Point mutations in a nanobody against a DUF5071 domain-containing protein

The target is a DUF5071 domain-containing protein from an unclassified Mesorhizobium.

Target sequence: MCREWSQMIDAQRLLPRSKRDVDSIPFIIKAGYPAIAPILDELLDWTADSNWPVARPLADFLVTLGHR

Starting nanobody, numbered sequentially along the chain: QVQLQESGGGLVQAGGSLRLSCTTSGFTVSSYNVSWFRQAPGEEREFVGAILRRSGYTDYADSVEGRFTISRDNAKNTFYLQMNSLKTEDTAVYYCARLSPGGNSLSNPNDMDVWGQGTQVTVSS

Backbone model:
């Protein structure tokens, strides 16, 4: 059974659906590390434009992971 | 050597369509965010849209949303800008550009580290 593949699919559902999808961020934070580990690189990609509504709250959260 | 080359520009009537290509060399297209800009005579470069490297999520300026679509073909090292329902105000030189690794705005030309030469799109009424 491919548990890592199944976990990747579940974490993918947490990703923002658009630059304005700030409502996804609380669910990402609640899941936290390590549950979001499979999508960390893609979450970083969503901070690529600081003008996007999702960028700041997501960047703030990701910084907290570097302190742990 | 990193290069971007636009092609596919031309003269088209209002309401028509064109597809621009941005062929890349010297980097993997899925490793960088790419933006399209345009510049009309006497104006500054205006953001058109962008594509995120990992997800392929696309973002567009309000003036083109619903009419333009960005895509990429990793096997051909090419980004595309499909332009539908063209208007005379879409007349411009169109550029593709790669976001600098240190850049923090897909819509700011100053955050781009590599530019193509541009291709002219002219929309006649």
């Amino acid at each position: 059974m491919c548990r890592e593949w199944s976990q990747m699919i579940d974490a993918q559902r947490l990703l923002p659906r658009s630059k304005r999808d700030v409502d996804s961020i609380p669910f990402i934070i609640k899941a936290g590390y390590p549950a979001i580990a499979p999508i960390l690189d893609e979450l970083l990609d969503w901070t690529a434009d600081s003008n996007w509504p999702v960028a700041r709250p997501l960047a703030d959260f990701l910084v907290t992971l570097g302190h742990r | 050597q990193v290069q971007l080359q636009e092609s596919g520009g031309g003269l088209v009537q209002a309401g028509g369509s064109l597809r621009l290509s941005c062929t890349t060399s010297g980097f993997t297209v899925s490793s960088y965010n790419v933006s399209w800009f345009r510049q009309a005579p006497g104006e500054e470069r205006e953001f058109v849209g962008a594509i995120l490297r990992r997800s392929g999520y696309t973002d567009y300026a309000d003036s083109v949303e619903g009419r333009f679509t960005i895509s990429r073909d990793n096997a051909k090292n090419t980004f595309y800008l499909q332009m539908n329902s063209l208007k005379t105000e879409d007349t411009a030189v169109y550029y593709c550009a790669r976001l600098s690794p240190g850049g923090n705005s897909l819509s700011n030309p100053n955050d781009m580290d590599v530019w193509g030469q541009g291709t002219q799109v002219t929309v006649s009424s």

All structures and outcomes here are computed predictions, not experimental measurements.

The first mutant carries Tyr57→Thr in CDR2. The tyrosine lies against target Ser18, Lys19, Trp46 and Trp52 and hydrogen-bonds to the Lys19 backbone. The mutation is expected to enhance affinity, and this design becomes the incumbent. Threonine rests on target Asp45 and Trp46. Among other shifts, binder Leu52 reaches target Ala48, while binder Arg53 loses its salt bridge to Asp45. Removing the ring probably lets CDR2 settle better along the target helix.

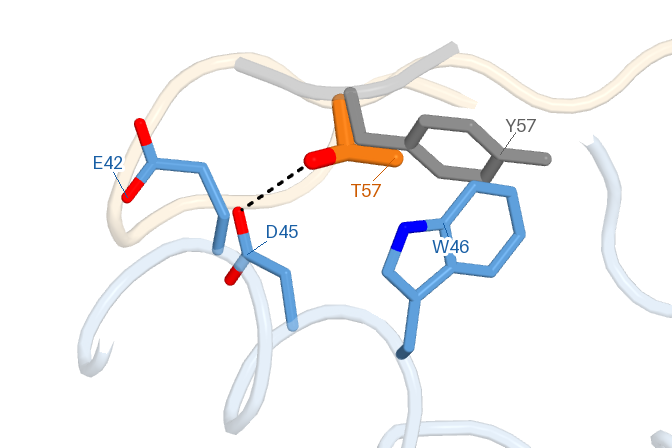
Tyr57→Thr, with the old binder laid onto the new pose, the old side chain gray, the new one orange, and target Glu42, Asp45 and Trp46 blue. Dashes in these pictures mark polar contacts in a single prediction; some don't hold up in repeat predictions, and the text doesn't count them.

Ser105→Tyr changes a CDR3 residue that only grazes target Asp49 and Asn51. The mutant comes out far behind in the prediction. The ring meets target Ser50 and Asn51, but binder Asn104 loses a backbone hydrogen bond to Ser50 and CDR2 sheds contacts, suggesting that the bulk unseats both loops.

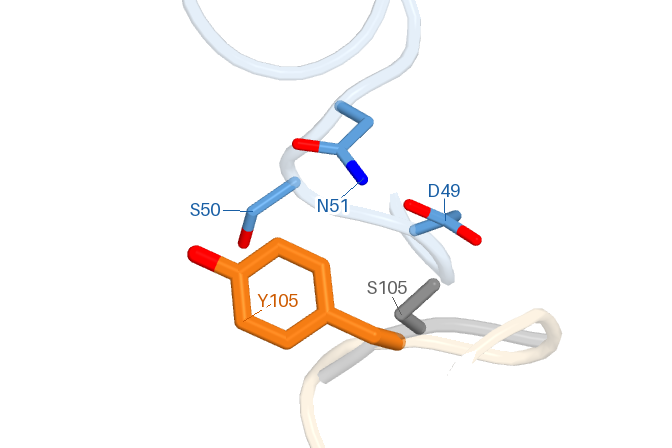
Ser105→Tyr with target Asp49, Ser50 and Asn51.

Leu52→His replaces a CDR2 side chain nestled among target Asp45, Ala48 and Trp52. This is expected to reduce affinity sharply. The mutant cannot be placed reliably on the target, so contacts offer no explanation, though a polar ring may suit this largely nonpolar spot poorly.

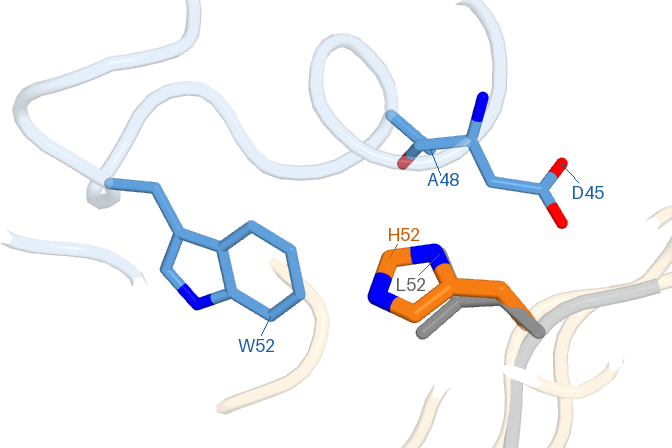
Leu52→His with target Asp45, Ala48 and Trp52.

In CDR3, Ser107→Tyr enlarges a residue in faint contact with target Asp49. The prediction puts it far behind the incumbent. Tyrosine leans on Asp49 and hydrogen-bonds to target Lys19 and Trp52, yet binder Leu52, Ser55 and Thr57 each lose a helix contact. The new bonds seem to come at the expense of CDR2's fit.

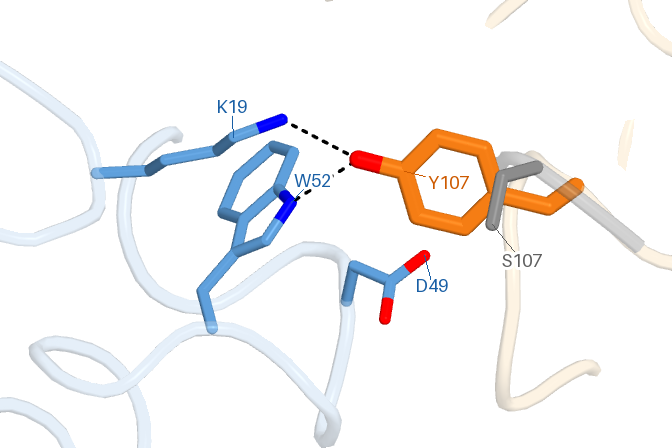
Ser107→Tyr with target Lys19, Asp49 and Trp52.

Asn104→Ser alters a CDR3 residue whose backbone hydrogen-bonds to target Ser50. Predicted affinity is about the same, and the incumbent stays. Serine makes the same bonds, presumably because they need only the main chain.

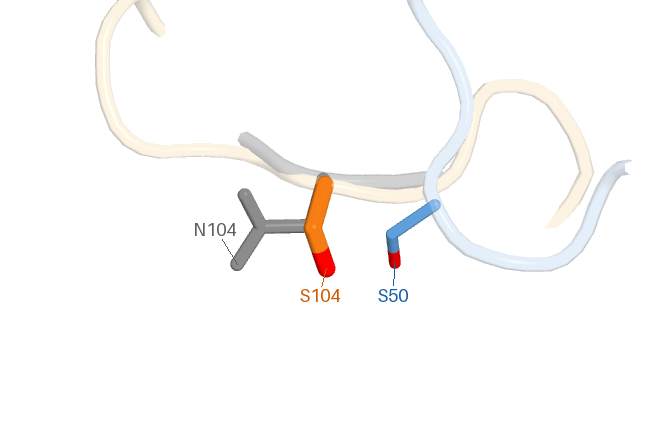
Asn104→Ser with target Ser50.

Leu52→Ile substitutes an isomer for the leucine touching target Asp45, Ala48 and Trp52. A large reduction in affinity is expected. Isoleucine keeps Asp45 and Trp52 but misses Ala48, and binder Arg54 and Ser55 lose helix contacts. A new hydrogen bond from binder Asp59 to Trp52 does not compensate. The site appears to need leucine's shape as well as its hydrophobicity.

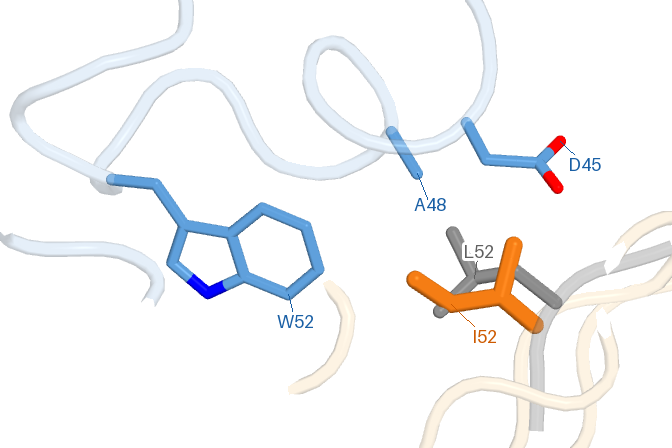
Leu52→Ile with target Asp45, Ala48 and Trp52.

Ser107→Arg puts a long, positive side chain where serine brushes target Asp49. This mutant comes out far behind in the prediction. Arginine sits near target Lys19, and binder Ser55 and Thr57 lose helix contacts. Charge repulsion is plausible, but tyrosine disturbs the same contacts, so size may be the shared problem.

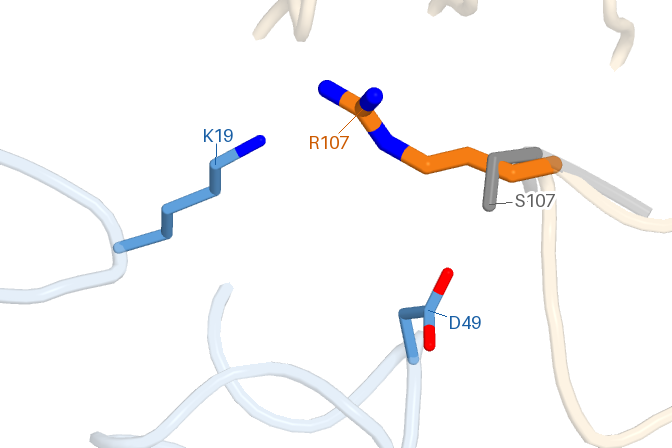
Ser107→Arg with target Lys19 and Asp49.

Ser105→Pro replaces the serine at the fringe of target Asp49 and Asn51. It is expected to reduce affinity greatly. Proline touches them just as lightly, but binder Asn104 now bonds to target Ser50 through its side chain instead of its backbone. The rigid ring probably distorts the loop's main-chain pairing.

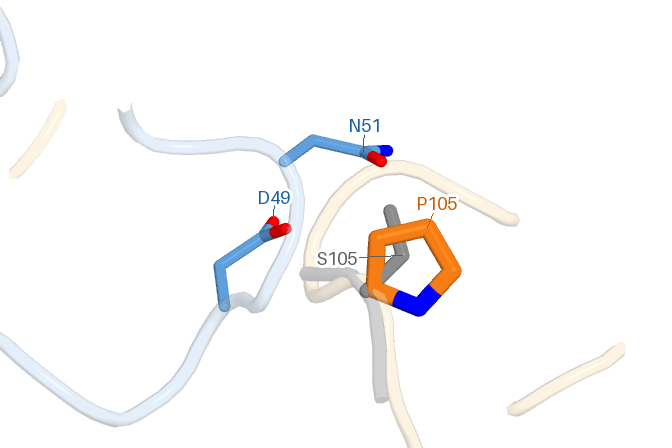
Ser105→Pro with target Asp49 and Asn51.

With Asn104→Lys, a charge enters the position whose backbone bonds to target Ser50. The prediction is roughly level with the incumbent, which is retained. The backbone bonds persist, which likely explains the tolerance, although binder Leu106 no longer rests against target Asp49.

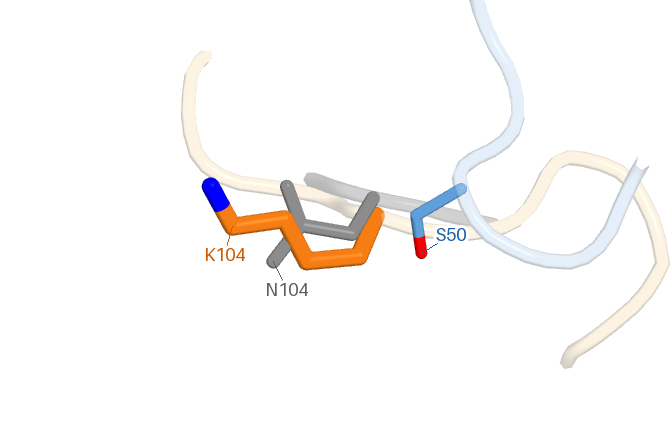
Asn104→Lys with target Ser50.

Asp59→Met changes a CDR2 residue that contacts target Lys19 and Trp52 and forms a salt bridge with the lysine. Affinity is expected to fall steeply. Methionine keeps only Trp52, and binder Leu52, Ser55 and Thr57 lose helix contacts. The charge pair may help hold the whole loop in position.

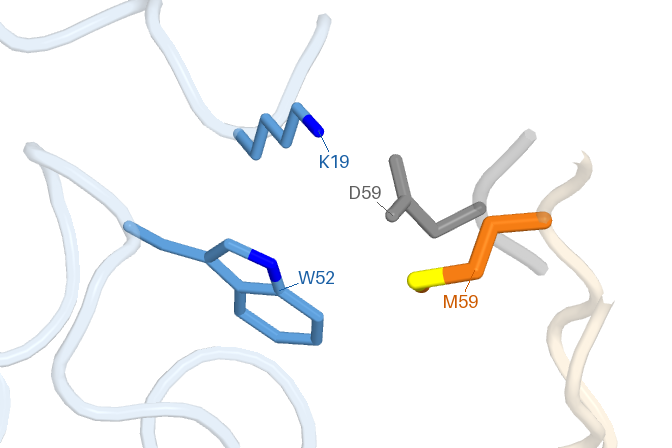
Asp59→Met with target Lys19 and Trp52.

Ser55→Gly acts on a CDR2 residue that touches target Asp41 and Glu42 and hydrogen-bonds to target Asp45 through both backbone and hydroxyl. The mutant comes out ahead in the prediction and becomes the incumbent, carrying Thr57 along. Glycine keeps only the backbone bond, and binder Arg54 stops leaning on Asp45, but the backbones of binder Gly56 and Thr57 now bond to that aspartate too. Glycine's flexibility probably lets the turn cup the carboxylate with its amide groups.

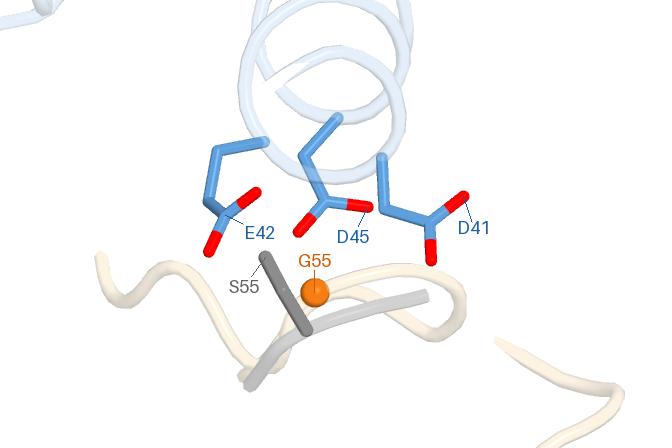
Ser55→Gly with target Asp41, Glu42 and Asp45.

On this background, Asn104→Arg changes a residue paired backbone to backbone with target Ser50. Expected affinity is essentially unchanged, so asparagine stays. Arginine preserves the pairing and adds a bond from its backbone to Ser50, again suggesting that the side chain matters little.

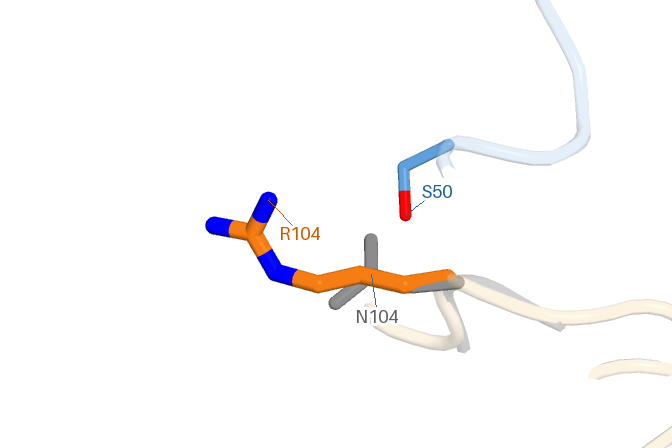
Asn104→Arg with target Ser50.

Thr57→Tyr brings back the starting residue where threonine now touches target Asp45 and Trp46, bonding to Asp45 through backbone and hydroxyl. The reversion lands far behind in the prediction. Tyrosine recovers its original contacts and binder Arg53 its salt bridge, but binder positions 55 and 57 lose their bonds to Asp45, and binder Leu52 leaves target Ala48. The ring seems incompatible with the close fit around Asp45.

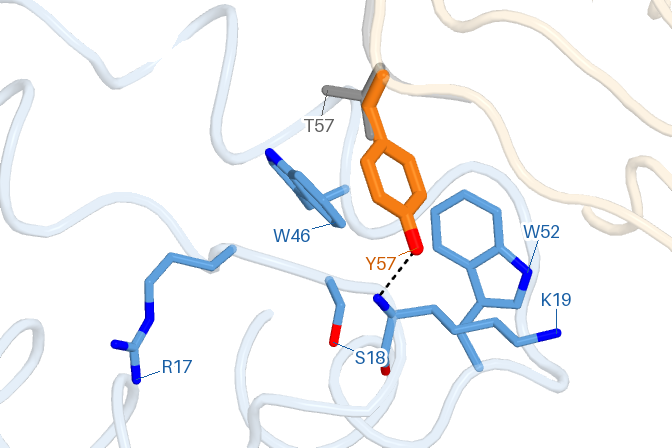
Thr57→Tyr, with the old binder laid onto the new pose, beside target Arg17, Ser18, Lys19, Trp46 and Trp52.

Gly55→Gln adds a side chain where glycine makes a backbone bond to target Asp45. This is expected to reduce affinity. The bond survives, glutamine contacts target Asp41 and Glu42, and binder Arg54 gains a salt bridge to Asp41. These contacts do not explain the decline; perhaps the turn forms more easily with glycine than with glutamine or serine.

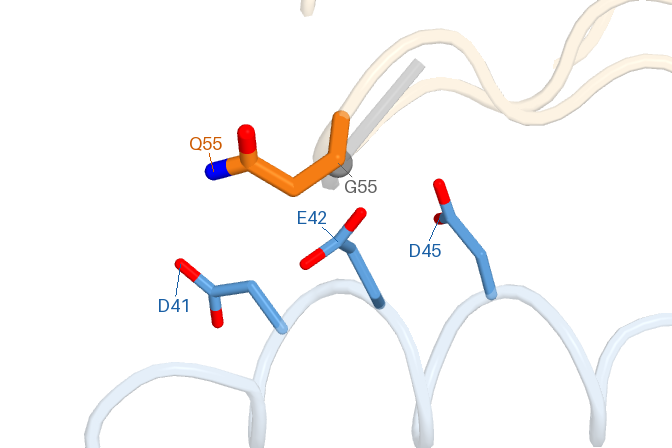
Gly55→Gln with target Asp41, Glu42 and Asp45.

Gly56→His changes the neighboring glycine, whose backbone also bonds to target Asp45. The prediction places this mutant far behind. Histidine meets target Glu42, and binder Arg54 forms salt bridges with target Asp41 and Asp45, but binder residues 55 to 57 lose their hydrogen bonds to Asp45. That network is apparently worth more than the added charge pairs.

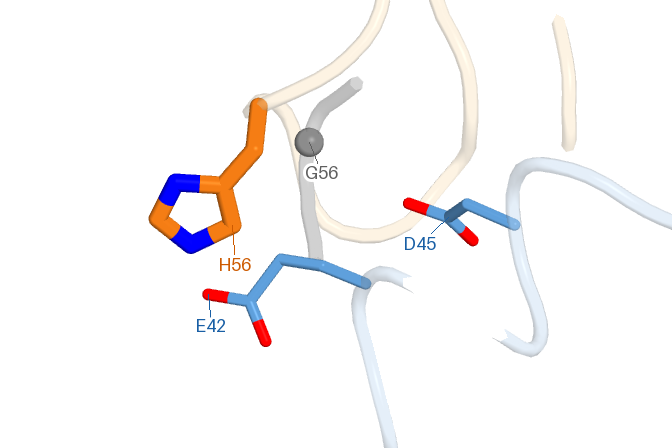
Gly56→His with target Glu42 and Asp45.

Leu106→Tyr replaces a CDR3 residue that lies against target Asp49 and Trp52 and bonds to Asp49 through its backbone. It is expected to reduce affinity substantially. Tyrosine loses that backbone bond but reaches target Ala48 and hydrogen-bonds to Trp52, and further bonds form elsewhere. Meanwhile binder Leu52 loses both Ala48 and Trp52, so the ring probably crowds it out.

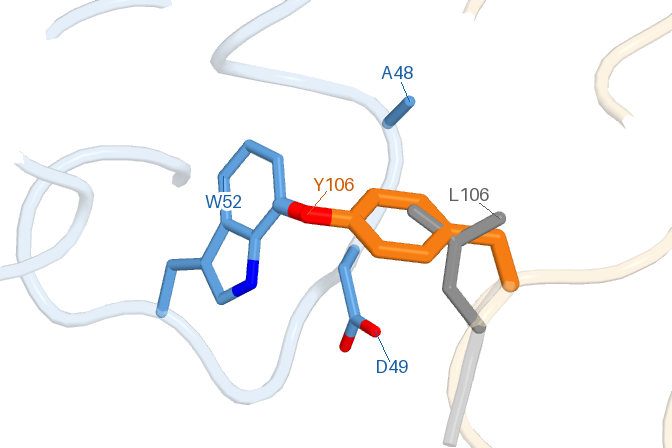
Leu106→Tyr with target Ala48, Asp49 and Trp52.

The best design overall combines Tyr57→Thr and Ser55→Gly. It comes out far ahead of the starting nanobody in the prediction, with a confidently modelled interface.

Final sequence: QVQLQESGGGLVQAGGSLRLSCTTSGFTVSSYNVSWFRQAPGEEREFVGAILRRGGTTDYADSVEGRFTISRDNAKNTFYLQMNSLKTEDTAVYYCARLSPGGNSLSNPNDMDVWGQGTQVTVSS

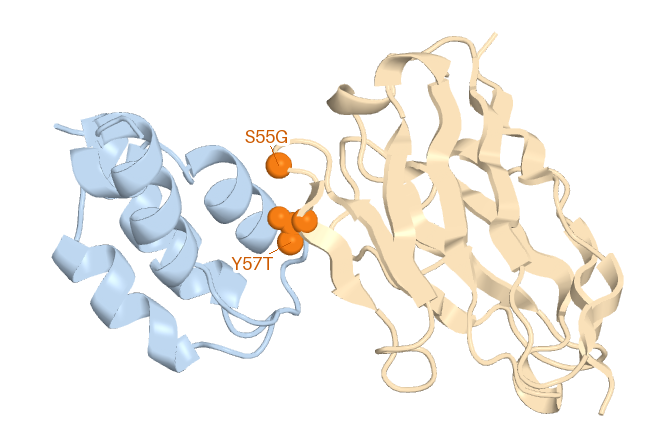
The final complex, with the target pale blue, the binder pale orange, and the changes Ser55→Gly and Tyr57→Thr as orange spheres.

The predictions favor a compact CDR2 turn that surrounds target Asp45 with backbone hydrogen bonds from binder residues 54 to 57, with glycine at 55 and 56 and a small, hydroxyl-bearing threonine at 57. They favor leucine at binder positions 52 and 106, both against target Trp52, and a negative charge at 59 facing target Lys19. Framework Asp62 also pairs with target Arg20, though no mutant tests it.

In CDR3, the backbones of residues 104 and 106 hold target Ser50 and Asp49. Position 104 accepts varied polar side chains, while 105 and 107 do best as serine among the residues tried. The predictions disfavor bulk at 55 to 57 and 105 to 107, proline at 105, a reshaped side chain at 52 and loss of the charge at 59. Extra contacts bring no predicted benefit when they loosen CDR2's fit on the target helix.